# Substitutions in a minibinder against a histidine kinase dimerisation domain protein

The starting design was a helical minibinder of 79 residues, set against a signal transduction histidine kinase dimerisation/phosphoacceptor domain-containing protein from a Chloroflexota bacterium.

Target sequence: MRSSIPTNFEASRLRLKPVDRSVPDDVSHLAALDELLAFTAHELRLPLTHIKGFVSSLLRTDVDWDEPTRRDFLAEIEVETDRLTRLVEQLLDAAVPSPPTGGCAGR

Starting binder sequence: MTLKELFQHFREAEQEMEEFAKQKHSAKDKRRFVRTETKKAEEAVEKFLKDNPGMDPDEQDFLYASADRLGKKGAARLA

This is the structural model for those sequences.
């Protein structure tokens, strides 16, 4: 059985290379954008899955979590929010001066 | 097994990793310890899912990701 836990993620394959100022190839730019969007979707899914899981666990009425556990879940949510913030900052840094986030179509 | 018991196992494993980190160990023993604790966490997830069939796939992914995160925290702490 393939584990549901990702075993391999090659972020370096998705980095955009600097444009060398030659005439742009529209197909190459579209392929690079598609790779960036796929990488972004995967990297965003992990923290969102964790946030949703911790929130859902806290909202359960059939589990009486003790206070230290509730605080741990809230702290993990904060960690994942900070991770999302760093991911967005990394994407903006990689896309100077062309923003790659115009396709936040995953909404 | 209940969801509360599963997260108690994760908490206990974190405590074991903290106690292990206070002692001197070879790099080989550190890697073995992390692998063993990660496998225990994964087995606890599998036992929970067997006891709770029909769980939403996204919740299953969350539980497995939680076990993986435990292993990654242990590896980072002992590195």
């Amino acid at each position: 059985m393939r584990s549901s836990i990702p075993t391999n993620f090659e972020a370096s394959r998705l980095r955009l290379k600097p444009v060398d100022r030659s005439v742009p190839d529209d197909v190459s730019h579209l392929a690079a954008l598609d790779e960036l969007l796929a990488f972004t979707a995967h990297e965003l899914r992990l923290p969102l899955t964790h946030i949703k899981g911790f929130v859902s666990s806290l909202l359960r009425t059939d589990v009486d979590w003790d206070e230290p556990t509730r605080r741990d879940f809230l702290a993990e949510i904060e960690v994942e929010t900070d991770r999302l913030t760093r991911l967005v900052e990394q994407l903006l840094d990689a896309a100077v001066p062309s923003p790659p986030t115009g396709g936040c179509a995953g909404r | 097994m209940t969801l509360k018991e599963l997260f108690q196992h994760f908490r206990e494993a974190e405590q074991e990793m903290e106690e292990f980190a206070k002692q001197k160990h070879s790099a080989k023993d550190k890697r073995r310890f992390v692998r063993t604790e990660t496998k225990k966490a994964e087995e606890a997830v599998e036992k929970f899912l067997k006891d709770n069939p029909g769980m939403d796939p996204d919740e299953q992914d969350f539980l497995y990701a939680s076990a993986d995160r435990l292993g990654k925290k242990g590896a980072a702490r002992l590195a």

On binder helix 1, L3, K4 and F7 gathered around target W65, while R11 reached target T69 and D72. On helix 3, F62 lay against target H50, G53 and F54, A65 touched target H50, and R69 and K73 faced the acidic pair of target E76 and E80.

All structures and binding effects were computed, not measured, and may be mistaken. Each trial was compared with the reference, the best design up to that point. Residues belong to the binder unless labelled as the target's.

## 1. L3→M/F7→N

L3 rested against target R60 and W65, and F7 against target W65 and F73. The predicted outcome was a loss of affinity. The variant could not be placed reliably. Small, polar asparagine probably covered the target's aromatic rings poorly, although the methionine may also have contributed.

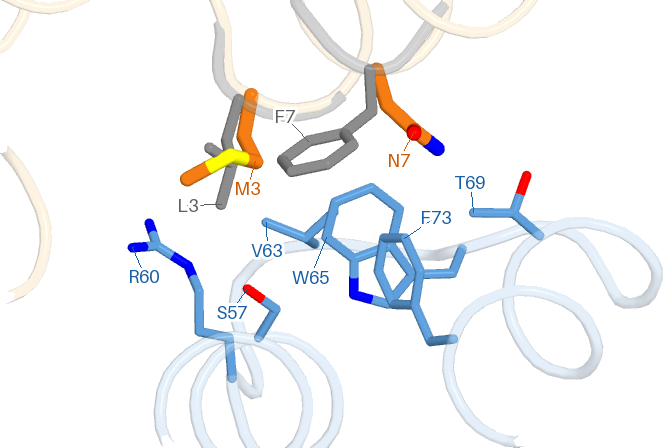
L3→M/F7→N laid onto the reference pose near target R60, W65 and F73, with old side chains gray, new ones orange and target residues blue. Dashes in these pictures mark polar contacts in a single prediction; only those that persist from model to model count as bonds in the text.

## 2. L3→R/S66→D

L3 contacted target R60 and W65, whereas S66 only grazed target H50. Our calculations indicated that the pair strongly disfavored complex formation. No dependable pose emerged. Arginine may have been repelled by target R60, and aspartate may have been costly to bury.

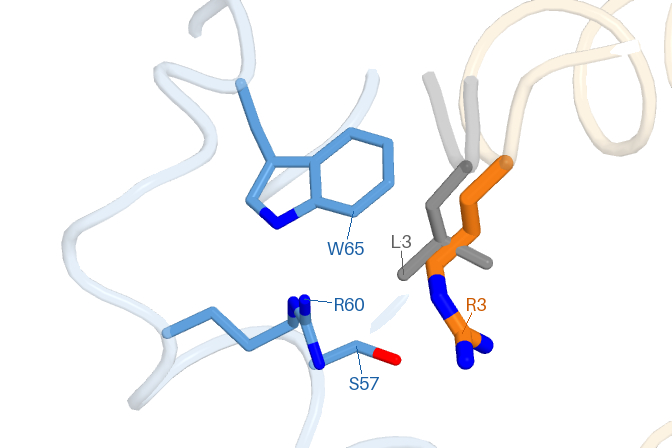
L3→R beside target S57, R60 and W65.

## 3. R11→N/D68→L

R11 touched and hydrogen-bonded to target T69 and formed a salt bridge with target D72; D68 had no consistent partner. The variant was expected to bind less avidly than the reference. Its placement was uncertain, but the shorter, neutral asparagine could not have kept the salt bridge, a plausible cost.

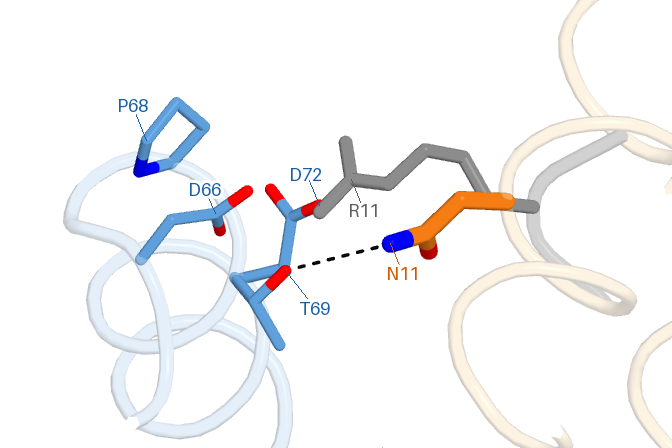
R11→N near target T69 and D72.

## 4. D58→E/R69→Q

On helix 3, D58 brushed target T49, while R69 lay against and hydrogen-bonded to target H50 and formed salt bridges with target E76 and E80. With both substitutions, the binder was predicted to bind more readily, and it became the reference.

E58 lightly touched target K52, and Q69 hydrogen-bonded to target E80. These contacts did not readily explain a gain that came despite two lost salt bridges.

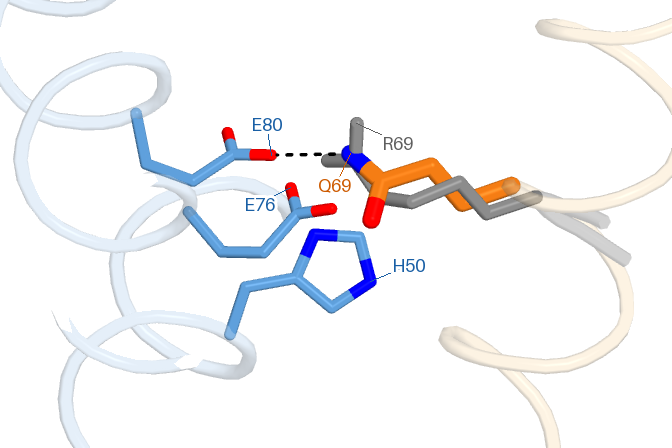
R69→Q with target H50, E76 and E80.

## 5. F7→L/K73→N

F7 sat against target W65 and F73, and K73 formed a salt bridge with target E76. As modeled, the substitutions appeared to impair binding severely. No pose was trustworthy. Leucine kept the hydrophobic character but not the ring, and asparagine removed the charge; either loss could have mattered.

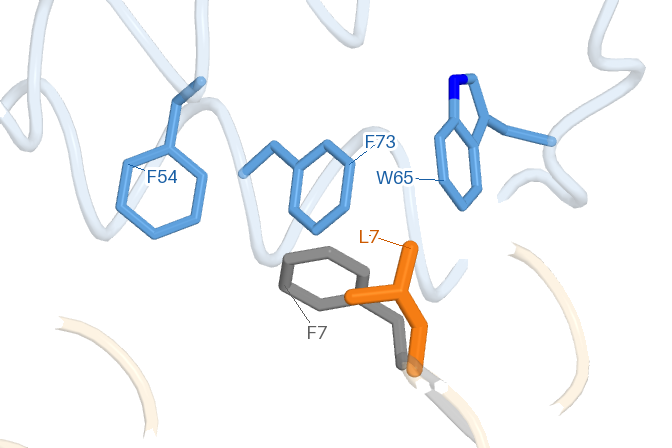
F7→L laid onto the reference pose beside target F54, W65 and F73.

## 6. D61→N/F62→I

D61 scarcely reached target T49, while F62 covered target H50, G53 and F54. Introducing the pair greatly decreased predicted affinity and left the pose unresolved. Glycine exposes a shallow patch on a helix, and a flat ring probably fitted over target G53 better than branched isoleucine, though D61→N was not tested alone.

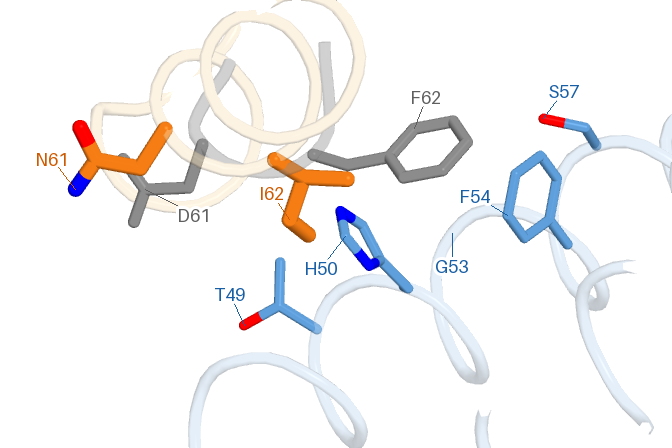
D61→N/F62→I laid onto the reference pose at target T49, H50, G53 and F54.

## 7. M55→E/S66→L

M55, in the loop before helix 3, had no stable contact, and S66 skimmed target H50 and F54. The prediction was a gain of affinity, and both substitutions were carried forward.

E55 formed a salt bridge with target R60 and L66 packed against target F54, although A65 lost its contact with target H50. A matched charge, a larger nonpolar side chain against the ring, or both could account for the gain.

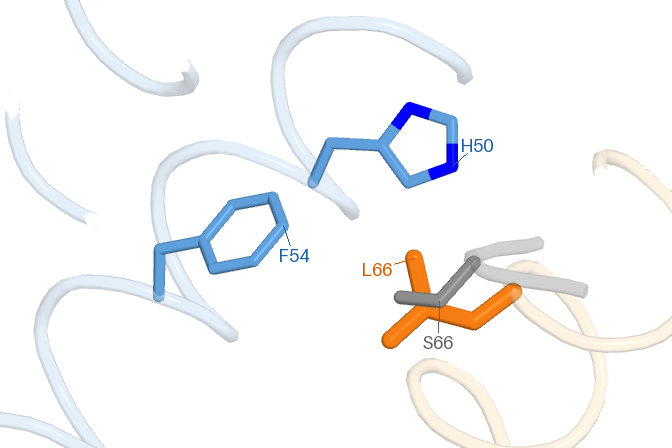
S66→L beside target H50 and F54.

## 8. R11→Y/F62→Q

R11 now made only a hydrogen bond to target T69, and F62 spanned target T49, H50, G53 and F54. The calculations indicated that complex formation was heavily disfavored, and they gave no reliable pose. Losing the ring at position 62 was a likely cause, as in trial 6, but the tyrosine's share was unknown.

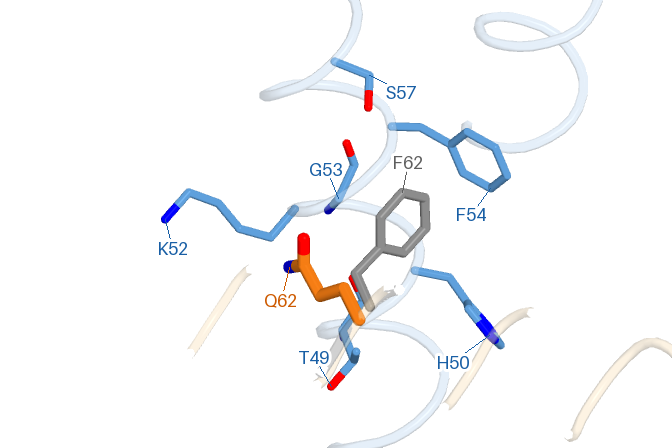
F62→Q laid onto the reference pose near target T49, H50, G53 and F54.

## 9. E55→Q/E59→K

E55 paired with target R60, and E59 lay at the fringe of target S56, S57 and R60. This binder was expected to bind far less avidly than the reference. Its contacts could not be assigned. Removing two negative charges and adding a positive one presumably made the region unsuitable for the target's arginine.

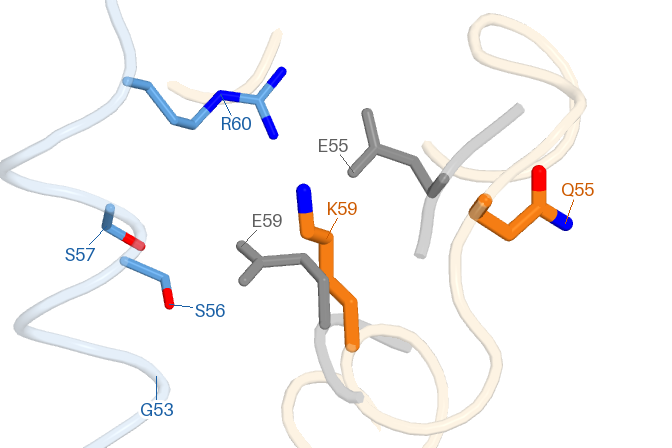
E55→Q/E59→K laid onto the reference pose by target S56, S57 and R60.

## 10. E59→Y/K73→R

E59 made only glancing contact with target S56, S57 and R60, and K73 by now lacked a steady partner. The substituted binder was predicted to bind much more readily and became the reference.

Y59 lay against target S56 and hydrogen-bonded to target S57, while R73 formed a salt bridge with target E76. Tyrosine offers both a broad face and a hydroxyl, which plausibly suited the small serines, and arginine's reach may have steadied the charge pair. Their contributions were not separated.

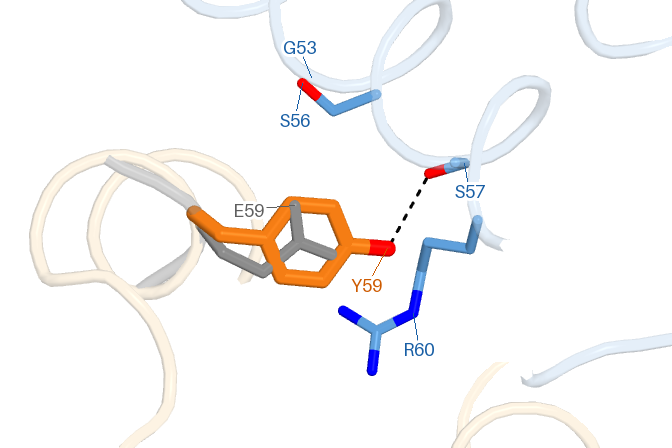
E59→Y near target S56, S57 and R60, with the old binder laid onto the new pose.

## 11. E58→W/Y59→E

In this reference, E58 formed a salt bridge with target K52, and Y59 engaged target S56 and S57. In the model, the pair appeared to weaken binding greatly.

W58 packed against target K52, G53 and S56, E59 paired with target R60, and D61 paired with target R45. However, E55 lost its bridge to target R60, L3 its packing with target V63, and Q69 its packing with target H50. The new contacts apparently did not repay those surrendered.

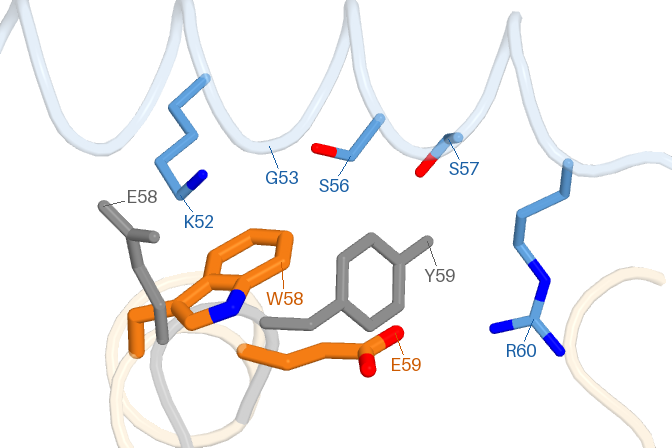
E58→W/Y59→E with target K52, G53, S56, S57 and R60.

## 12. L3→F/K72→F

L3 nestled among target R60, V63 and W65, and K72 just reached target L46. Introducing the two phenylalanines sharply decreased computed affinity. F3 kept the same neighbors and F72 found no lasting contact, so the contacts left the size of the loss unexplained.

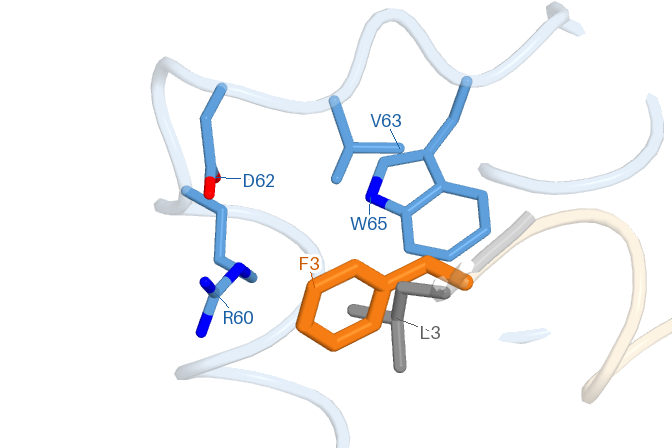
L3→F among target R60, V63 and W65.

## 13. D29→E/R32→E

D29 and R32 lay on helix 2, neither in steady contact with the target. The predicted outcome was essentially no change in affinity, and the reference was retained. Neither glutamate gained a partner, suggesting that distance from the interface made even a charge reversal tolerable.

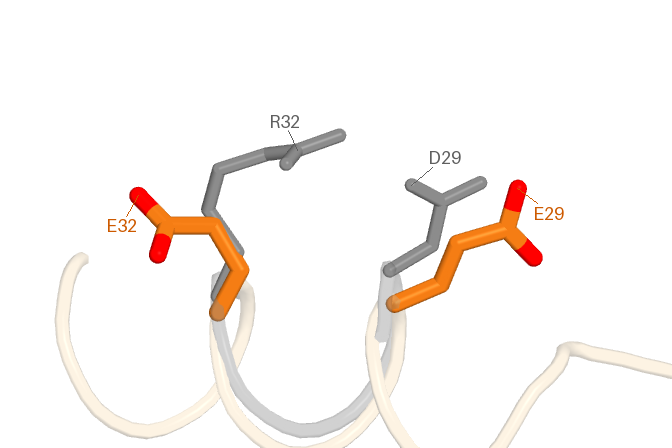
D29→E/R32→E, with no target residue close enough to be drawn.

## 14. E55→K/L66→Q

E55 bridged to target R60, and L66 leaned on target F54. Our calculations indicated that these substitutions strongly disfavored the complex. The binder adopted a different pose, with K55 unpartnered and Q66 only brushing target H50. Both interactions acquired in trial 7 were gone, which probably explained the loss.

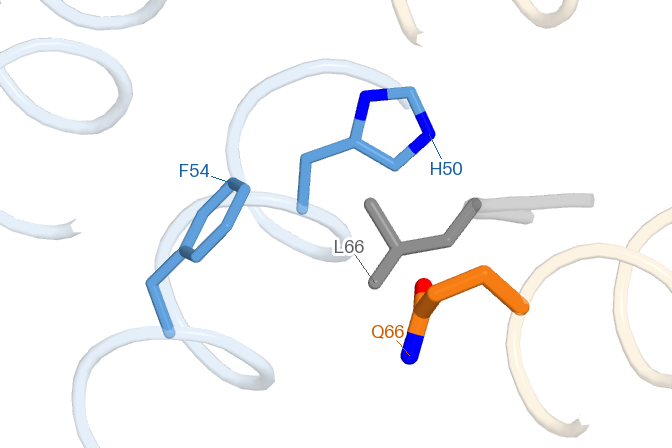
L66→Q beside target H50 and F54.

## 15. E58→D/D68→V

E58 formed a salt bridge with target K52, and D68 had no regular contact. The variant was expected to bind about as avidly as the reference and was not adopted. D58 preserved the bridge and V68 remained unengaged, suggesting that charge mattered more than length at position 58.

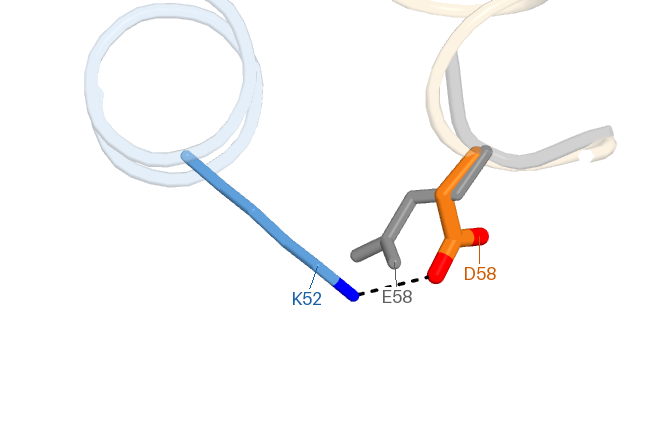
E58→D with target K52.

## 16. E55→K/E58→N

E55 and E58 paired with target R60 and K52, respectively. Once substituted, the binder was predicted to bind far less readily. No convincing pose was found. Neither new side chain could form a salt bridge with a basic residue, and lysine may have added repulsion.

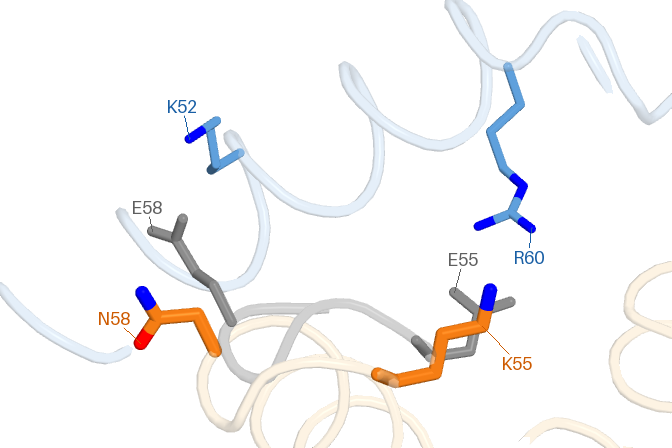
E55→K/E58→N laid onto the reference pose near target K52 and R60.

## 17. E58→D/Y59→R

E58 bridged to target K52, while Y59 covered target S56 and hydrogen-bonded to target S57. The modeled pair appeared to impair binding severely.

D58 kept its bridge, and R59 hydrogen-bonded to both serines but sat near the like charge of target R60. The pose shifted, and L3 and K4 lost contact with target V63. Because E58→D had been tolerated in trial 15, Y59→R was the likelier cause.

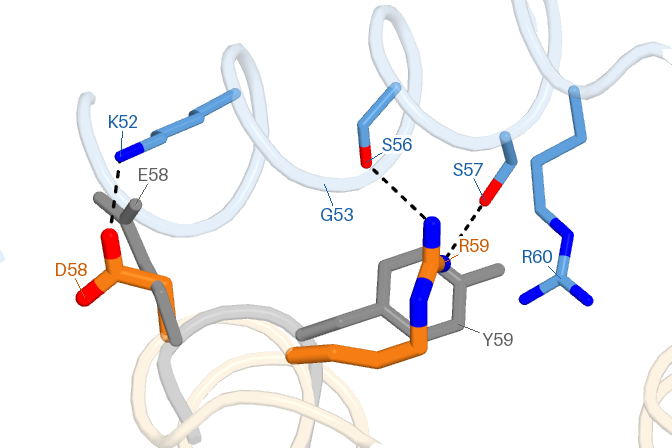
E58→D/Y59→R with target K52, S56, S57 and R60.

## 18. F62→Y/R73→A

F62 lay across target T49, H50, G53 and F54, and R73 paired with target E76. Introducing these substitutions greatly lowered predicted affinity.

Y62 retained its neighbors except target T49, A73 had no partner, and Q69 lost its hydrogen bond to target E80. The loss may have reflected the missing polar contacts, a poorly accommodated hydroxyl, or both.

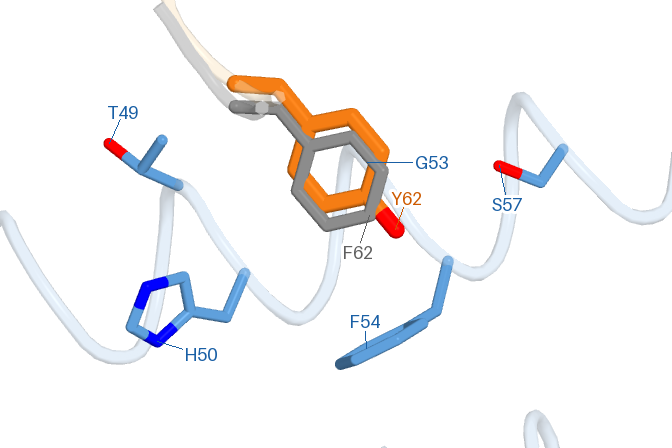
F62→Y near target T49, H50, G53 and F54.

## The final design and what the target favored

The best design was that of trial 10, which was predicted to bind far better than the start. It carried M55→E/D58→E/E59→Y/S66→L/R69→Q/K73→R, and its interface was modeled with confidence.

Final binder sequence: MTLKELFQHFREAEQEMEEFAKQKHSAKDKRRFVRTETKKAEEAVEKFLKDNPGEDPEYQDFLYALADQLGKRGAARLA

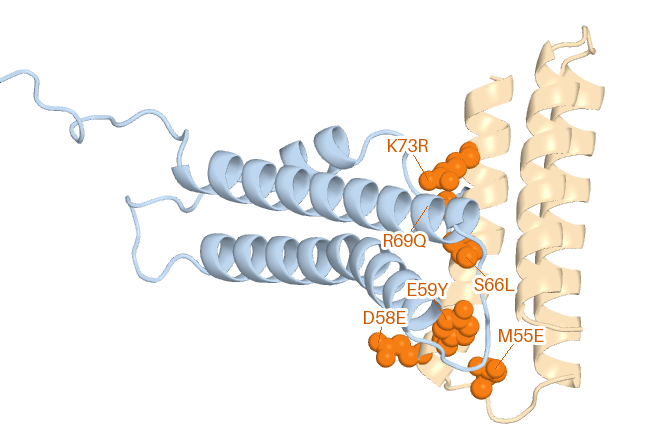
The final complex, with the target pale blue, the binder pale orange and side chains that differ from the start as orange spheres.

The predictions favored two hydrophobic patches. On helix 1, L3 and F7 flanked target W65, with K4 packing alongside and hydrogen-bonding to the backbone of target D64. On helix 3, F62 covered the surface around target G53, and L66 met target F54. Around these, they favored acidic residues at 55 and 58 for target R60 and K52, tyrosine at 59 for target S56 and S57, glutamine at 69 for target H50 and E80, and arginine at 73 for target E76.

They disfavored variants that put positive charge near target R60 through positions 3, 55 or 59, replaced L3, F7, Y59 or F62, or placed aspartate or glutamine at 66. Since substitutions always came in pairs, these preferences for individual positions remain inferences.